# Mutating an antibody Fv against an MCpol domain

The starting design was an antibody Fv, a pair of heavy-chain and light-chain variable domains, set against an MCpol domain-containing protein from Bacteroidota. All structures and binding effects described here were computed, and none was measured.

Target sequence: MKYQFAFFDGDNVGNTLEILLLDNNVRQAQNLSENINRAIIEIKEKLQNKGDIIIAGGDDILVRLKNDDDLVKILEDIRQIFANTTGLTISCGVGKDIQTAIYQLSIAKLYGKNQIKFSK

Starting design: VH: QVQLVESGGGVVQPGRSLRLSCAASGFTLDDYEMHWVRQAPGKGLEWVAVIYDNGEYDYYADSVKGRFTISRDNSKNTLYLQMNSLRAEDTAVYYCARLIKEPGSGPDAFDIWGQGTMVTVSS VL: DIQMTQSPSTLSASVGDRVTITCRASQSVINALAWYQQKPGKAPKLLIYKASTLQSGVPLRFSGSGSGTEFTLTISSLQPDDFATYYCQQRATFLTFGQGTKVEIK

Numbering runs sequentially along each chain. Binder residues are labeled heavy-chain or light-chain, and all others belong to the target.

Heavy-chain CDR-H2 laid tyrosines against V72 and F118, while CDR-H3 made backbone hydrogen bonds to L110 and Y111. Light-chain CDR-L1 and CDR-L3 met the helix bearing E76, Q80 and N84, and the loop after it. Each variant was compared with its parent, the best design up to that point.

## 1. Heavy-chain D30E and G104I, light-chain I30T

The modeled complex suggested that these mutations greatly loosened binding. Heavy-chain E30 only grazed K120, where aspartate had formed a salt bridge. Heavy-chain I104 kept the backbone hydrogen bond to L110, but nearby heavy-chain G106 lost its bond to Y111. The smaller, more polar light-chain T30 held L88 and T89 but left G87. No single mutation could be blamed, and none was kept.

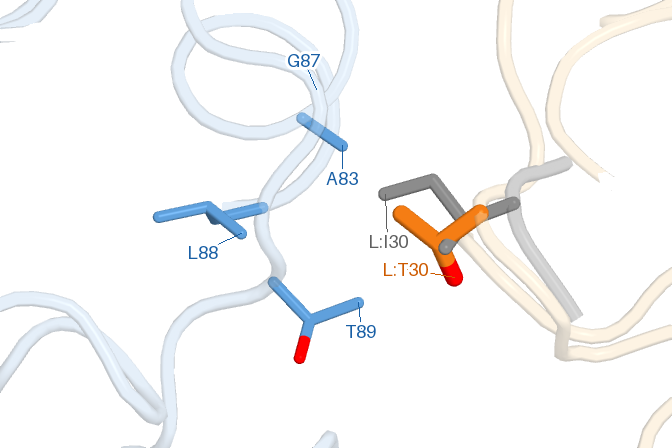
Light-chain I30T beside target A83, G87, L88 and T89, with the old side chain gray, the new one orange and target residues blue. Throughout, dashed lines are the polar contacts of just the one model drawn; only those that persist from model to model count as bonds in the text.

## 2. Light-chain R91Q

This variant showed a large predicted loss of affinity. The CDR-L3 arginine had only brushed E76 and R79, and glutamine brushed N114 instead. Elsewhere, heavy-chain G106 and light-chain T93 lost hydrogen bonds, although the latter gained one to E76. The arginine may have supported the surrounding loops or complemented the charge of E76, so its sparse contacts understated its role. The parent stayed.

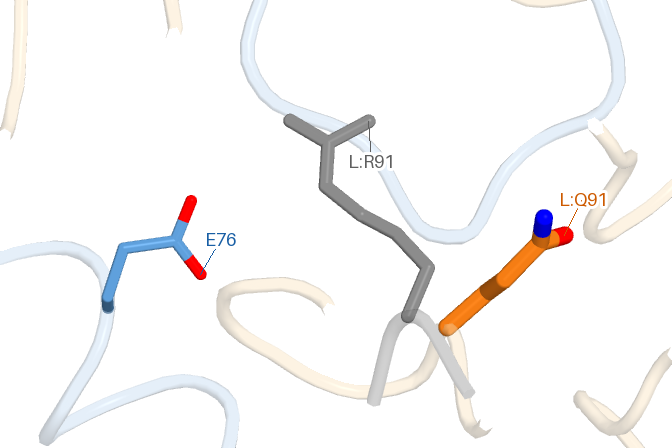
Light-chain R91Q near target E76.

## 3. Heavy-chain Y57E

Prediction placed this mutation far below the parent, which was retained. The CDR-H2 tyrosine had hydrogen-bonded to Q4 and N67 while resting against L71, V72 and F118. With glutamate, the complex could not be modeled reliably. A charged carboxylate was probably a poor substitute for a ring that covered a hydrophobic patch and reached its polar rim.

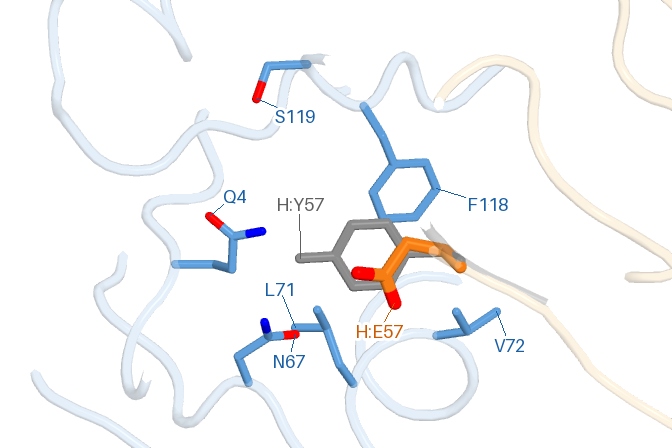
Heavy-chain Y57E with target Q4, N67, L71, V72, F118 and S119.

## 4. Heavy-chain Y52R

Modeling indicated that this mutation sharply weakened binding. The tyrosine had lain against V72 and F118 and hydrogen-bonded to E76. Arginine could in principle pair with E76, but no dependable binding geometry emerged. The site likely needed the aromatic surface as well as a polar tip, and tyrosine was kept.

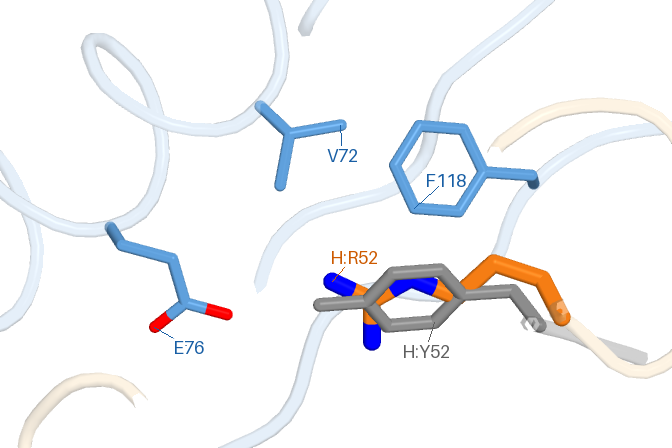
Heavy-chain Y52R with target V72, E76 and F118.

## 5. Light-chain T93V

This variant lost predicted affinity and was set aside. Valine resembles threonine in shape but has a methyl group in place of the hydroxyl. It still touched Q80 but no longer hydrogen-bonded to it, suggesting that a hydroxyl suited this polar face of the helix.

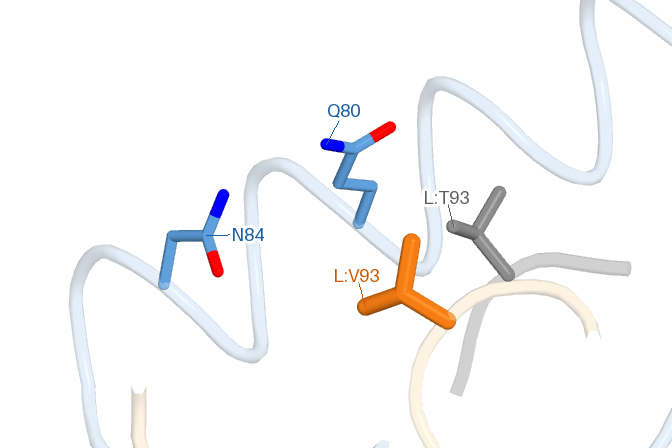
Light-chain T93V beside target Q80 and N84.

## 6. Heavy-chain Y52N, D53E and G106L

The computed ranking put this combination far below the parent, which stood. The mutations removed the ring against V72 and F118, lengthened the acid paired with K117, and added bulk where glycine had bonded to the Y111 backbone. The resulting placement was too uncertain to assign contacts. Loss of the tyrosine was a plausible cause, though it was not isolated.

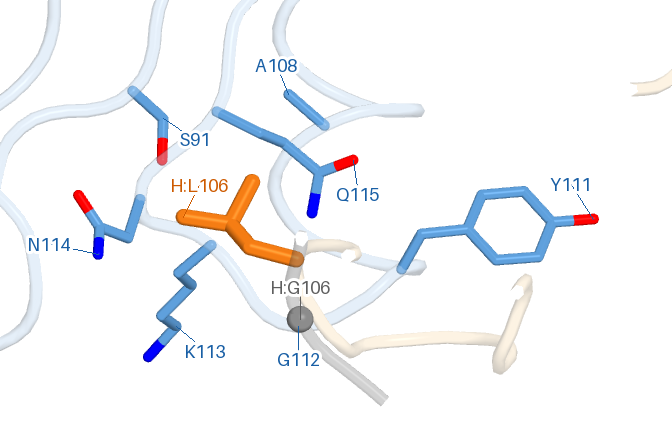
Heavy-chain G106L, with the variant overlaid on the parent's pose, near target Y111, G112, K113, N114 and Q115.

## 7. Heavy-chain N54Q and G106P, light-chain A92V

The model suggested that these mutations tightened binding, and the variant became the parent. Heavy-chain P106 exchanged the backbone bond to Y111 for contact with G112, and its ring may have stiffened CDR-H3. Light-chain V92 made a backbone hydrogen bond to R79, which alanine had merely skimmed.

There were losses too. Heavy-chain Q54 gave up the bond to the F118 backbone and only brushed K120, and heavy-chain D30 lost its salt bridge. Light-chain T93 moved its hydrogen bond from Q80 to the E76 backbone. The credit could not be divided among the mutations.

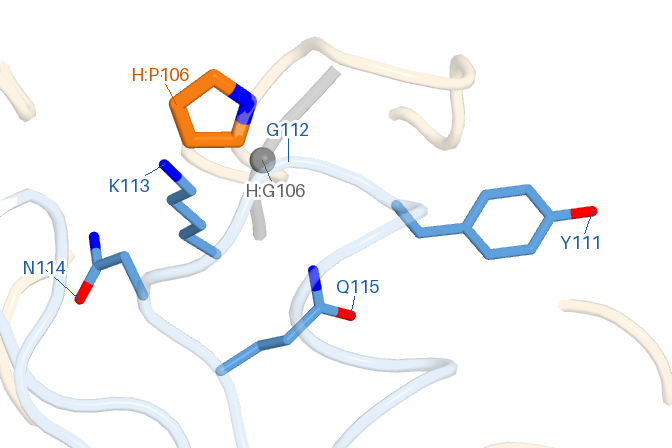
Heavy-chain G106P with target Y111, G112, K113, N114 and Q115.

## 8. Light-chain I30V

This variant gained predicted affinity and replaced the parent. In CDR-L1, isoleucine had contacted A83, G87 and L88, whereas the shorter valine met G87, L88 and T89. Light-chain I2, in the framework, also reached Q80. A compact nonpolar side chain may have let the light chain settle more comfortably. The similarly sized threonine had been tried only alongside other mutations, so its own effect remained unknown.

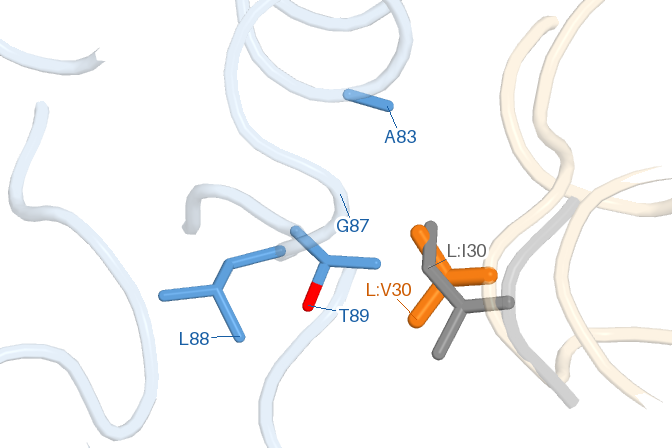
Light-chain I30V against target A83, G87, L88 and T89.

## 9. Heavy-chain Y52A, D58F and G104S

These mutations were predicted to fall far short of the parent and were dropped. Alanine removed the ring and hydroxyl serving V72, F118 and E76. Phenylalanine replaced an aspartate at the edge of V72, and serine replaced the glycine bonded to L110. As with every replacement of heavy-chain Y52, no trustworthy pose resulted, although the other mutations may have contributed.

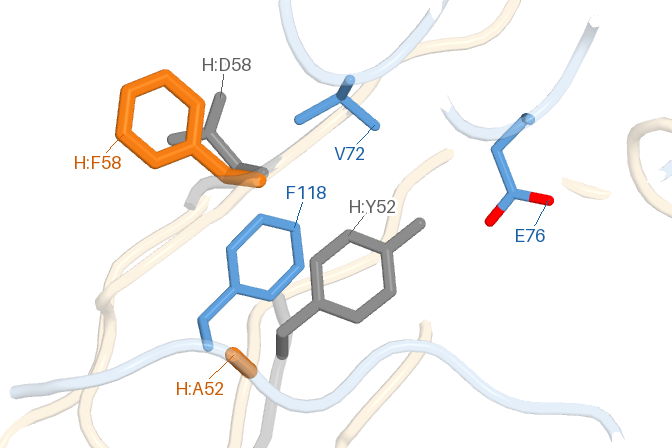
Heavy-chain Y52A and D58F, with the variant overlaid on the parent's pose, near target V72, E76 and F118.

## 10. Heavy-chain Y57T, light-chain R91Y and V92M

The modeled complex pointed to much looser binding, so the parent remained. Of the tyrosine's broad footprint, heavy-chain T57 preserved only the contact with F118. Light-chain Y91 made no stable contact, whereas arginine had bonded through its backbone to N114. Light-chain M92 kept the bond to R79 and spread across A83, T89 and N114. Any benefit from that reach was apparently outweighed by changes at two positions already shown to be sensitive.

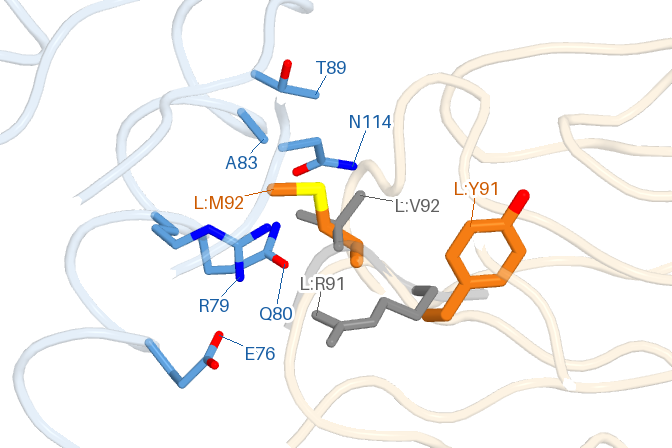
Light-chain V92M and R91Y with target E76, R79, Q80, A83, T89 and N114.

## 11. Light-chain Q27N and F94Y

Predicted affinity fell steeply for this variant, and neither mutation was kept. Light-chain Q27 had hydrogen-bonded to the side chain and backbone of Q80, but the shorter asparagine only grazed N84. Light-chain Y94 gained a hydrogen bond to D77 and contact with Q80, while abandoning the phenylalanine's contacts with V72 and K73. Either lost reach or the shifted ring could have been responsible.

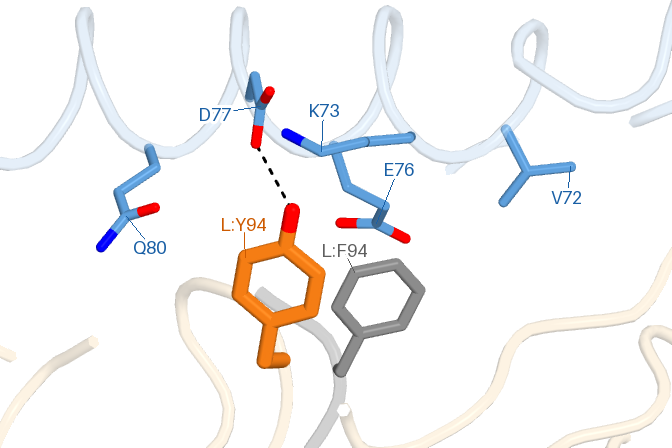
Light-chain F94Y with target V72, K73, E76, D77 and Q80.

## 12. Heavy-chain P107E

The calculation placed this mutation below the parent, so proline stayed. Glutamate preserved the contact with Q115 and added a salt bridge to K117, and heavy-chain D30 regained its bridge to K120. These contacts did not explain the result. Proline may have held CDR-H3 in a useful shape, and exposed salt bridges often contribute little because water competes for the charges.

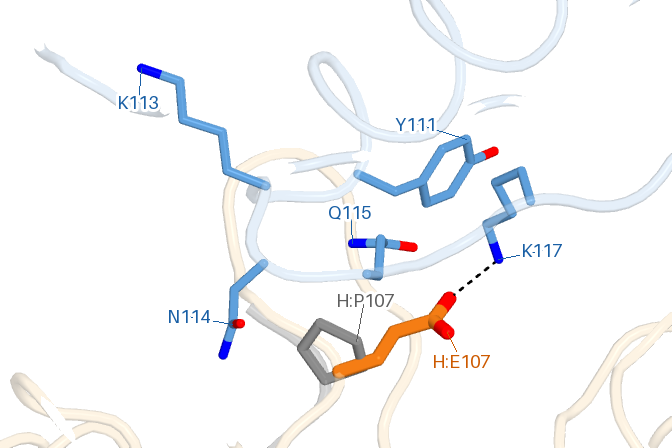
Heavy-chain P107E with target Y111, K113, N114, Q115 and K117.

## 13. Heavy-chain K101Q, light-chain T93S

Modeling suggested that this pair strengthened binding, and it was carried forward. Heavy-chain K101 had leaned on Y111 but held a positive charge near K117. Neutral glutamine touched both only lightly, presumably relieving repulsion.

Light-chain S93 retained the hydroxyl that valine had lacked. It kept the bond to the E76 backbone and traded the one to the E76 side chain for one to Q80. E76 in turn gained a salt bridge with light-chain R91 and a hydrogen bond from the backbone of light-chain F94. Either mutation, or both, could account for the gain.

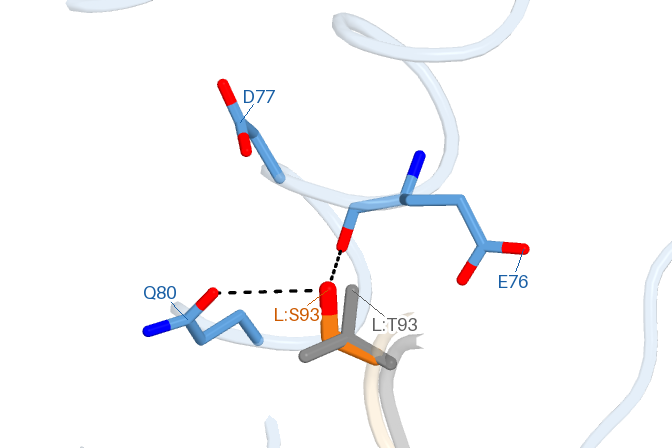
Light-chain T93S with target E76, D77 and Q80.

## 14. Heavy-chain D53L

This variant had about the same predicted affinity as the parent, which was kept. Leucine replaced the salt bridge to K117 with nonpolar contact against the same residue. Lysine has a long hydrocarbon stem beneath its charge, so the two interactions may have been of similar value.

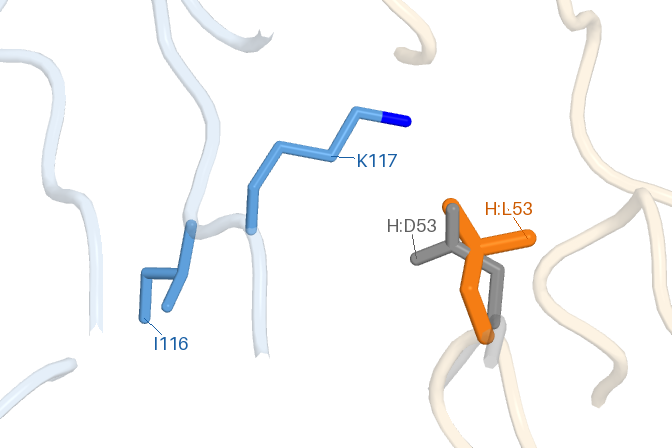
Heavy-chain D53L beside target I116 and K117.

## The final design and the target's preferences

Variant 13 was the best overall, with a confidently modeled interface and predicted binding far better than that of the start. It carried heavy-chain N54Q, K101Q and G106P and light-chain I30V, A92V and T93S.

Final design: VH: QVQLVESGGGVVQPGRSLRLSCAASGFTLDDYEMHWVRQAPGKGLEWVAVIYDQGEYDYYADSVKGRFTISRDNSKNTLYLQMNSLRAEDTAVYYCARLIQEPGSPPDAFDIWGQGTMVTVSS VL: DIQMTQSPSTLSASVGDRVTITCRASQSVVNALAWYQQKPGKAPKLLIYKASTLQSGVPLRFSGSGSGTEFTLTISSLQPDDFATYYCQQRVSFLTFGQGTKVEIK

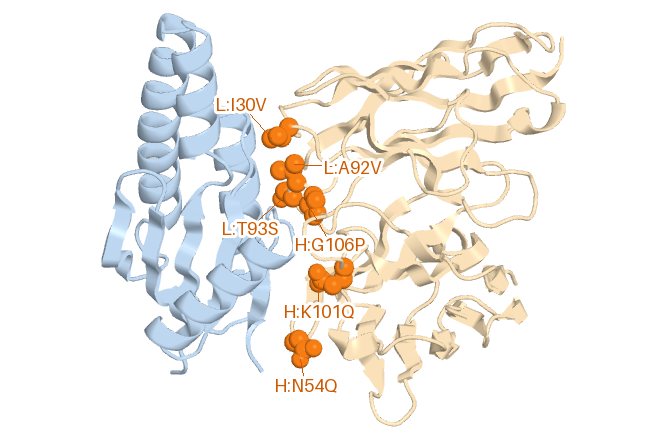
The final complex, with the target pale blue, the binder pale orange and side chains differing from the start shown as orange spheres.

The predictions favored tyrosines at heavy-chain 52 and 57, covering the hydrophobic patch around V72 and F118 and hydrogen-bonding to E76, Q4 and N67. Along the E76–Q80 helix, they favored arginine at light-chain 91 and a small hydroxyl-bearing residue at light-chain 93. The G87–T89 loop was best served by a compact valine at light-chain 30, and Q115 by proline at heavy-chain 107. K117 accepted either aspartate or leucine at heavy-chain 53.

Evidence from combined mutations was less direct. It supported keeping light-chain Q27 and F94, with proline at heavy-chain 106, valine at light-chain 92 and a neutral residue at heavy-chain 101. The predictions argued against putting charged or small residues in place of the two tyrosines, removing the hydroxyl at light-chain 93, or giving up a well-placed proline for an extra salt bridge.